Scientist: How does a nanobody grip a surface where greasy side chains lie among acidic and polar ones, spread over helix, strand and loop? That is the problem at this site on a toxin from Pseudidiomarina.

The target is: MLSYKFTSQALADLIEIREYSQSHWGSKQSDTYSQQIETALHLLSEFPDLGRVYSELDNSFRGYSVSSQIIFYRVNKNILVVHGILHQRMLPHRILTDSKENK

The starting nanobody is: EVQLVESGGGLVQPGGSLTLSCAASGFTFSDYIMAWYRQAPGKKRELVAGIRTNGVTNYADSVKGRFTISRDNAKNSVYLQMNSLRAEDTAVYYCAAILLLEGYGGNDRYWGQGTLVTVSS

This is the structural model for those sequences.
């Protein structure tokens, strides 16, 4: 099972989604969404190839759908790195332009 | 009712081989990721091997090259061939079935009752 971590931008994405969900649908729905994200990340840590390859970004990035969001990630040195969590209708160009490119 | 029944565990000497089997019922087997997990005394349950619906496999680093997972959708069965067994492979082995719930961002996960594998002189 891989360890996983968030880039600073991915963590901000998660917080923003959680705050939006809480303000519009309450804390119960916000907690449910957070649990769905955590469940998906646990699954991806066991089966990292489940996300489809996003060759639009590059061949190392994968995306995995959670509700109406997509978790964008790649595996570096046996660590699953979440680079962003974007609504499925958004173009993922922000993932490539993230100023905190991890090495 | 979902049922997963493991078999094939037992006592084996280091360097020996065992084949574990898991018979599944109560669900559409071909739609599920099938996996083997193990739990040694005092340790967390860990993934050993998985096989996706399209046949793609993945393995824990500690078992790569020694263990092989396979599935037979016609028999609703998944198998774990374990070769070159070591004392550290001693654990209860669990079959698992994982349904990906598209649109919900999660999964349903089902467990068998486990089969004991003991590797000892």
């Amino acid at each position: 099972m891989l360890s996983y971590k968030f880039t600073s931008q991915a963590l901000a994405d998660l917080i923003e989604i959680r705050e939006y969900s809480q303000s519009h649908w309450g804390s119960k729905q916000s907690d449910t969404y957070s649990q769905q994200i955590e469940t998906a990340l646990h699954l991806l840590s066991e089966f990292p190839d489940l996300g489809r390859v996003y060759s639009e970004l590059d061949n190392s990035f994968r995306g995995y759908s959670v509700s109406s969001q997509i978790i964008f990630y790649r595996v570096n040195k046996n660590i699953l790195v979440v680079h962003g969590i974007l609504h499925q209708r958004m173009l993922p160009h922000r993932i490539l332009t993230d100023s905190k490119e991890n090495k | 009712e979902v049922q997963l029944v493991e078999s094939g565990g037992g006592l084996v000497q280091p360097g020996g081989s065992l084949t574990l089997s898991c018979a599944a019922s109560g669900f559409t087997f071909s739609d599920y990721i099938m996996a083997w997990y193990r739990q040694a005394p005092g340790k967390k349950r860990e993934l050993v091997a998985g096989i996706r619906t399209n046949g793609v496999t993945n393995y824990a680093d500690s078992v790569k090259g020694r263990f092989t997972i396979s599935r037979d959708n016609a028999k609703n069965s998944v198998y774990l061939q374990m070769n070159s067994l070591r004392a550290e492979d001693t654990a209860v082995y669990y079959c698992a079935a994982i349904l990906l719930l598209e649109g919900y961002g999660g999964n349903d996960r089902y467990w068998g009752q486990g089969t004991l594998v003991t590797v000892s002189s």

Colleague: It has to cover the greasy parts without leaving buried polar groups unpaired. Every structure and binding outcome here is computed, not measured. We compare each mutant with the template, the best design so far, and number each chain sequentially, without an antibody scheme.

Scientist: Would you keep R52N, in the binder's CDR2, or drop it?

Colleague: Drop it; predicted binding suffers. A long, positive side chain becomes a short, neutral amide. Neither the start nor the mutant has a reliable placement on the target, so contacts can't explain the loss.

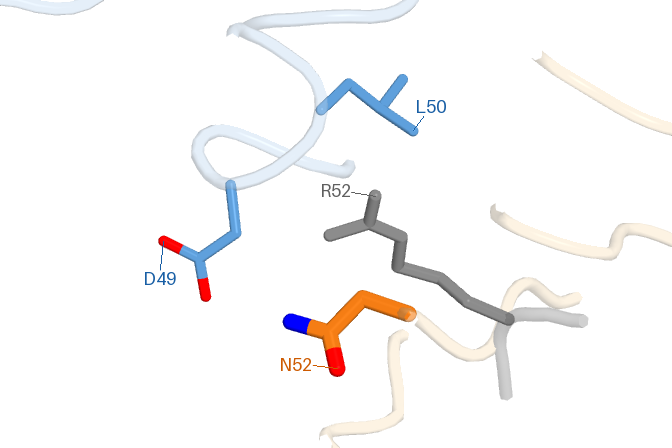
R52N with target D49 and L50, showing the old side chain in gray, the new one in orange and target residues in blue. Only one of the repeated predictions is pictured each time, with dashes for its possible hydrogen bonds; some don't hold up in repeat predictions, and the text doesn't count them.

Scientist: What verdict would you give R109K, in CDR3?

Colleague: Unfavourable; modelled binding goes down. Lysine keeps the charge but lacks arginine's broad hydrogen-bonding tip. Charge alone may be insufficient, though the complex is too uncertain to show why.

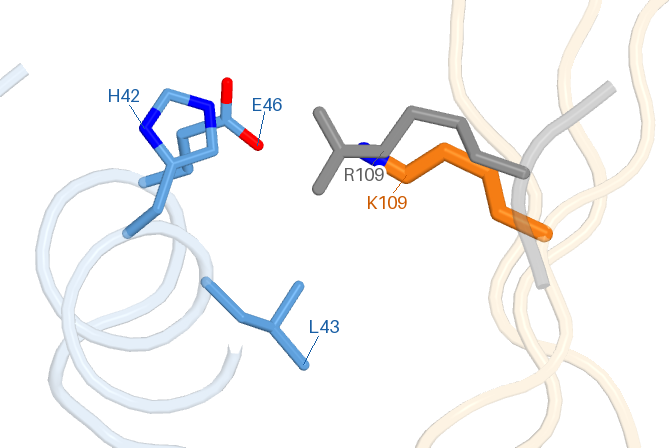
R109K with target H42, L43 and E46.

Scientist: Does R109W favour binding or disfavour it?

Colleague: The prediction disfavours it. Tryptophan offers a large, flat ring with no charge, and again no dependable binding arrangement emerges. R109 stays.

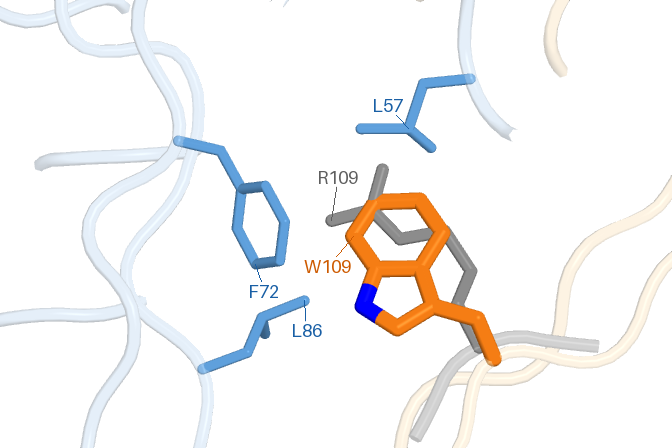
R109W with target L57, F72 and L86, the old binder laid onto the new pose.

Scientist: True or false: R52T/I98V makes a weaker binder.

Colleague: True, it is predicted to be weaker. Both side chains shrink, one in CDR2 and one in CDR3. I can't separate their effects or point to trustworthy contacts. The start remains the template.

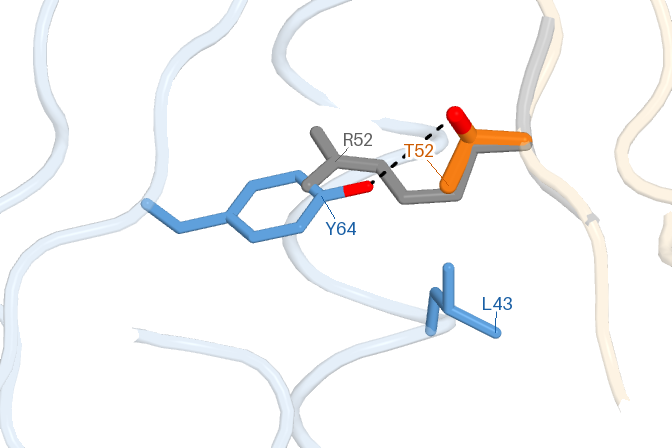
R52T with target L43 and Y64, the old binder laid onto the new pose.

Scientist: Would you keep or drop Y104T, in CDR3?

Colleague: Keep it; predicted binding improves, and this becomes the template. The nanobody now takes up a credible position, with its T104 just grazing target Q36 and V66. Since threonine contributes so little contact, I infer that removing the bulky ring lets the loop settle against the target.

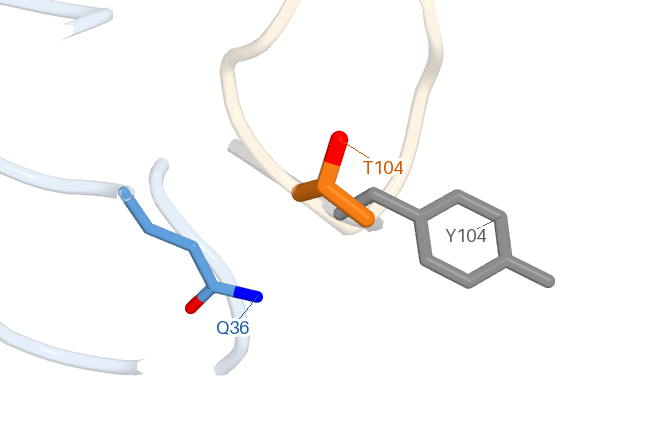
Y104T with target Q36.

Scientist: What is your verdict on N58V/G103Q?

Colleague: Very unfavourable; computed binding falls sharply. In the template, CDR2's N58 hydrogen-bonds to the backbone of target E46, while CDR3's G103 uses its backbone to hydrogen-bond with target S67. The mutant loses any convincing placement. Valine can't make asparagine's side-chain bond, and glutamine may crowd the loop, but this pair doesn't tell us which matters.

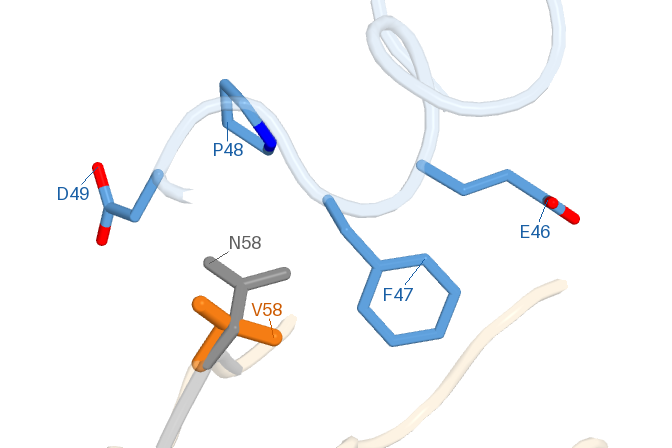
N58V with target E46, F47, P48 and D49, the mutant laid onto the template's pose.

Scientist: Does N107Y, in CDR3, favour binding or disfavour it?

Colleague: Neither, it seems from the prediction. The binder's N107 only brushes T39 and L43 on the target helix, whereas tyrosine rests against both. The extra contact brings no clear benefit, so the template keeps N107.

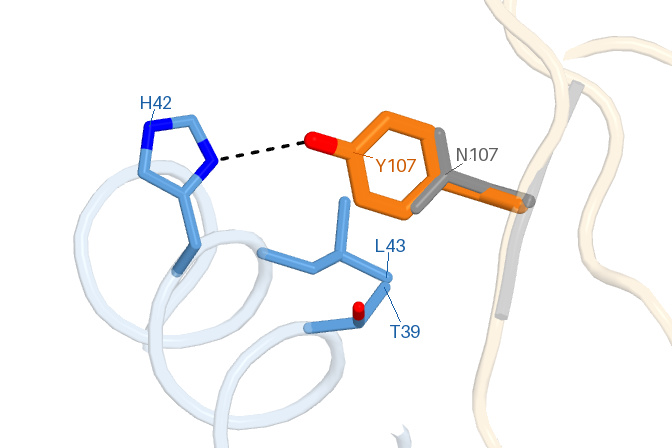
N107Y with target T39, H42 and L43.

Scientist: True or false: R52N weakens binding now that the template carries T104.

Colleague: True, predicted binding becomes far weaker. The binder's R52 hydrogen-bonds to the backbone of target D49 and lies against target L50. With asparagine, the complex is no longer well defined. A short polar side chain probably supplies neither arginine's reach nor enough greasy surface.

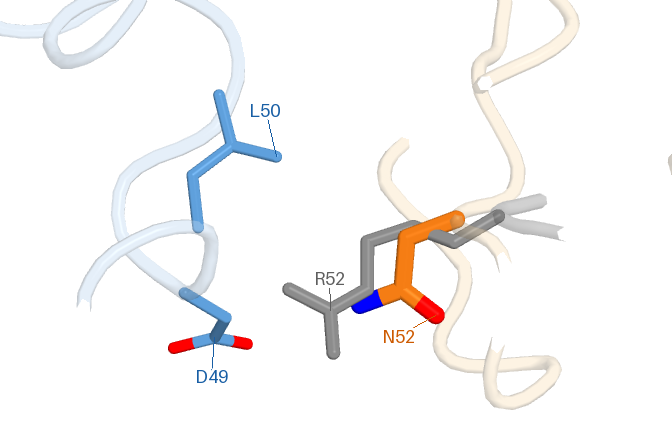
R52N with target D49 and L50.

Scientist: Would you keep the R52L/G103S mutant or drop it?

Colleague: Keep it as the new template; modelled binding improves. Leucine gives up arginine's hydrogen bond but nestles against target F47, D49 and L50, and the binder's V56 gains contact with D49. Binder S103 only skims target S67, where glycine made hydrogen bonds. Better coverage of the greasy loop is a plausible reason, but neither mutation is tested alone.

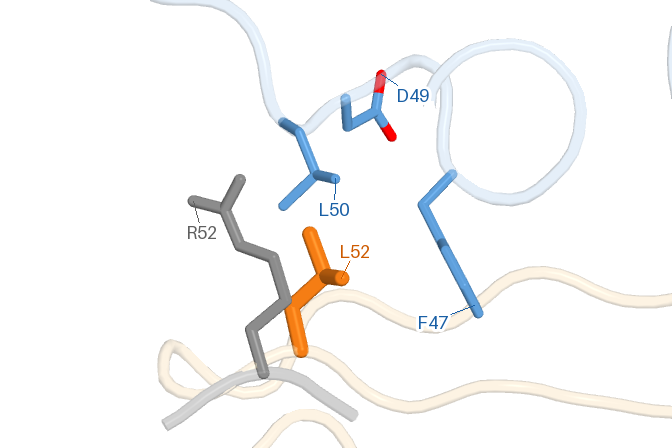
R52L with target F47, D49 and L50.

Scientist: How would you judge Y32F/E102P?

Colleague: Unfavourable; predicted binding drops a long way, and the docking becomes uncertain. Neither Y32 in CDR1 nor E102 in CDR3 touches the target consistently in the template, so contacts don't explain it. Losing a hydroxyl at one position, or a charge and a backbone NH at the other, might alter the loops.

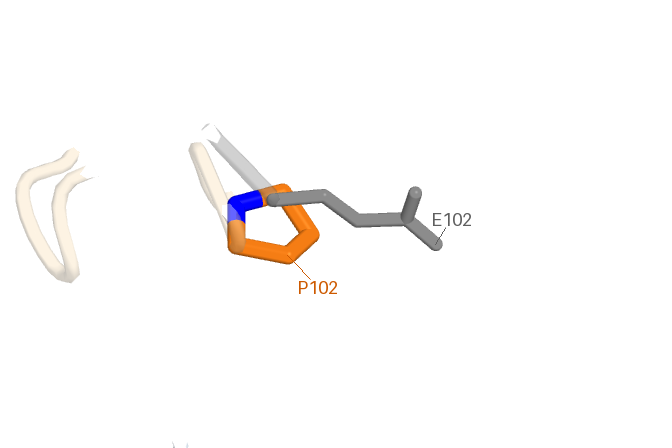
E102P, with no target residue close enough to be drawn.

Scientist: Does G105R, in CDR3, help binding or hinder it?

Colleague: It is predicted to hinder it greatly. The backbone of binder G105 hydrogen-bonds to Y64 on a target strand, and the arginine mutant has no reliable fit. That close approach may depend on glycine's small size or its freedom to bend.

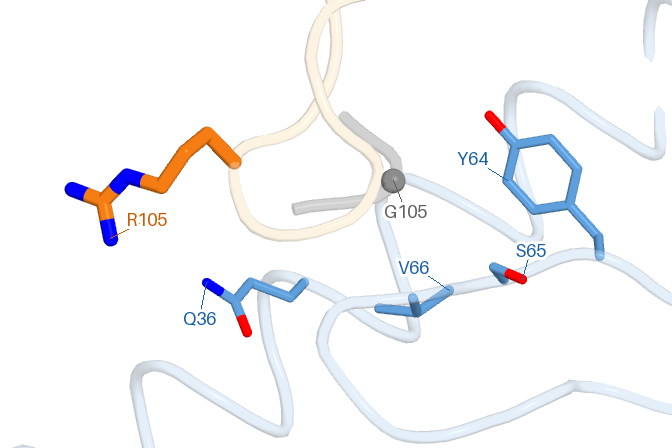
G105R with target Q36, Y64, S65 and V66, the mutant laid onto the template's pose.

Scientist: True or false: V56T/N107Y weakens the binder.

Colleague: False; its computed binding hardly shifts. In CDR2, threonine resembles valine in shape and likewise sits against target D49. Tyrosine again makes fuller contact with target T39 and L43, and binder T104 now presses on target Q36. With no clear gain, the template stands.

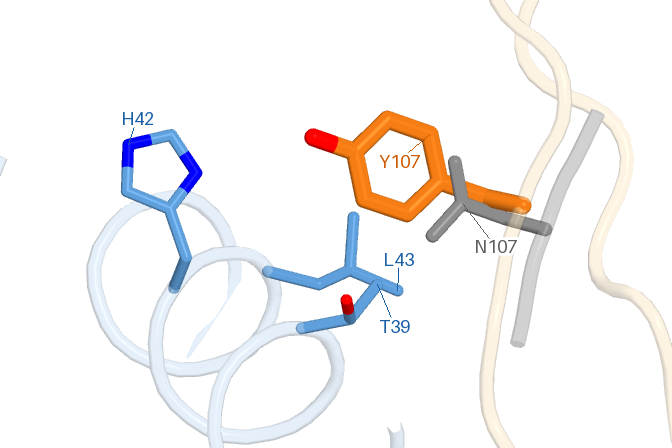
N107Y with target T39, H42 and L43.

Scientist: Keep or drop L52I?

Colleague: Drop it; binding is expected to suffer. Both side chains meet target F47, D49 and L50, so the contact partners don't explain the difference. Isoleucine branches nearer the backbone and may fit the same patch less comfortably.

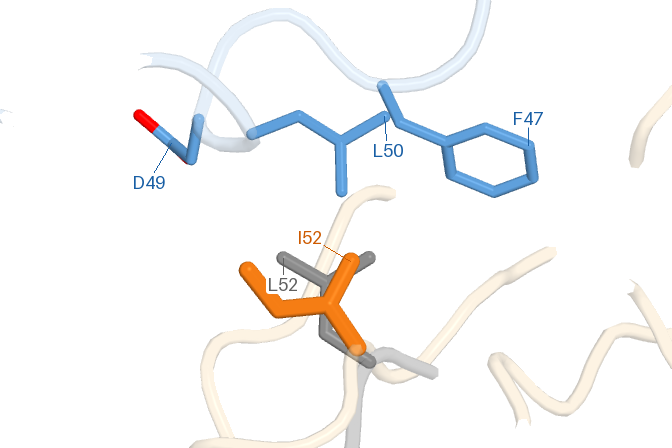
L52I with target F47, D49 and L50.

Scientist: What verdict does N58S get?

Colleague: Strongly unfavourable; predicted binding falls steeply. Binder N58 hydrogen-bonds to the backbone of target E46 and leans on F47, while serine leaves the nanobody without a dependable placement. Serine can hydrogen-bond too, but is probably too short here. This single mutation shows that position 58 matters in its own right.

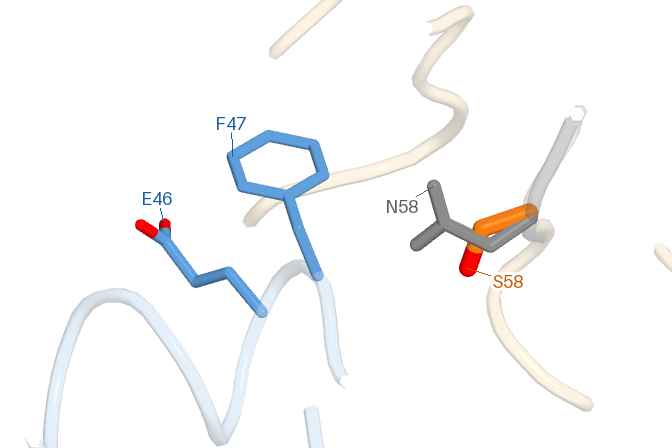
N58S with target E46 and F47, the mutant laid onto the template's pose.

Scientist: Does G50L/N107D favour binding or disfavour it?

Colleague: It heavily disfavours modelled binding, and no credible complex remains. In the template, CDR2's G50 lightly touches target F47, as N107 does target T39 and L43. Leucine may crowd F47, or aspartate may bring an unwelcome charge beside L43. Either or both could be responsible.

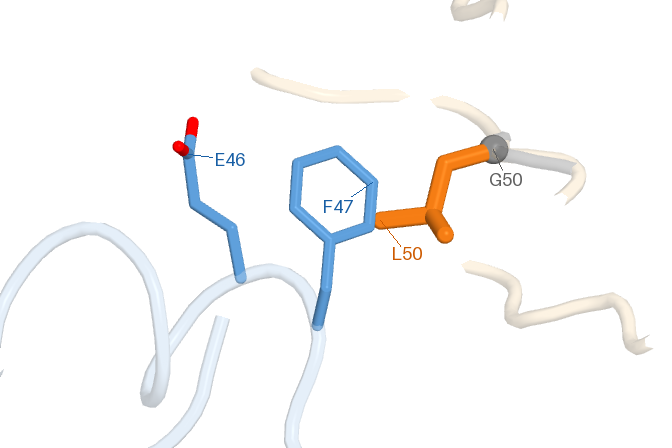
G50L with target E46 and F47, the mutant laid onto the template's pose.

Scientist: True or false: L100P, in CDR3, makes a weaker binder.

Colleague: False, it is predicted to bind more strongly, and it becomes the template. Proline lies against target L43 and L50, as leucine does. The gains appear elsewhere: binder E102 and G105 form backbone-to-backbone hydrogen bonds with target S67 and A40 respectively, and binder N107 settles onto L43. Proline restricts the backbone, so it may hold CDR3 in a shape that suits the site.

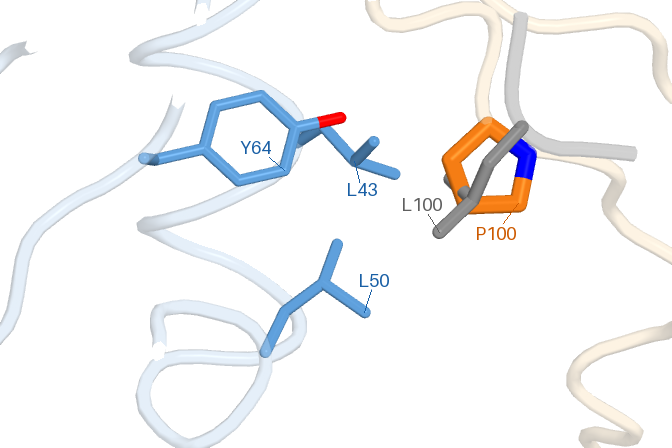
L100P with target L43, L50 and Y64.

Scientist: Which design comes out best overall?

Colleague: The one carrying R52L/L100P/G103S/Y104T. Its predicted binding is far better than the start's, although confidence in the interface is only moderate.

Its sequence is: EVQLVESGGGLVQPGGSLTLSCAASGFTFSDYIMAWYRQAPGKKRELVAGILTNGVTNYADSVKGRFTISRDNAKNSVYLQMNSLRAEDTAVYYCAAILPLESTGGNDRYWGQGTLVTVSS

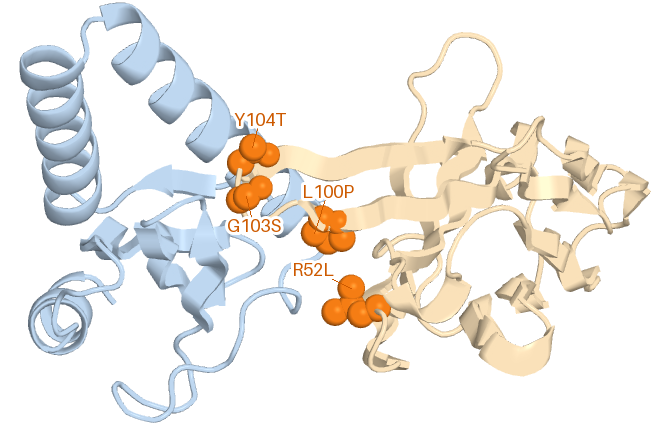
The final complex, with the target in pale blue, the binder in pale orange and side chains that differ from the start as orange spheres.

Scientist: So what does this target want from a binder?

Colleague: The predictions favour a well-fitted hydrophobic cover over target L43, F47 and L50. Binder I33, A35, L47, L52 and I98 surround F47. Binder I33, L52 and P100 meet L50, while P100 and N107 cover L43, and V56 rests on nearby target D49.

They also favour polar partners for target E46: a salt bridge from binder R109, a hydrogen bond from framework Y37, and another to its backbone from N58. CDR3 adds backbone hydrogen bonds, from E102 and S103 to target S67 and from G105 to target A40.

Among the side chains compared, the binder does best with leucine at 52, asparagine at 58, proline at 100, threonine at 104, glycine at 105 and arginine at 109. Avoid asparagine or isoleucine at 52, serine at 58, tyrosine at 104 and arginine at 105. Lysine and tryptophan at 109 also fare worse, though only the uncertain starting complex tests them. Be wary of Y32F/E102P and G50L/N107D, where the blame is unresolved. Tyrosine at 107 adds contact without improving predicted binding, so fit and loop shape appear to matter more here than simply touching more of the target.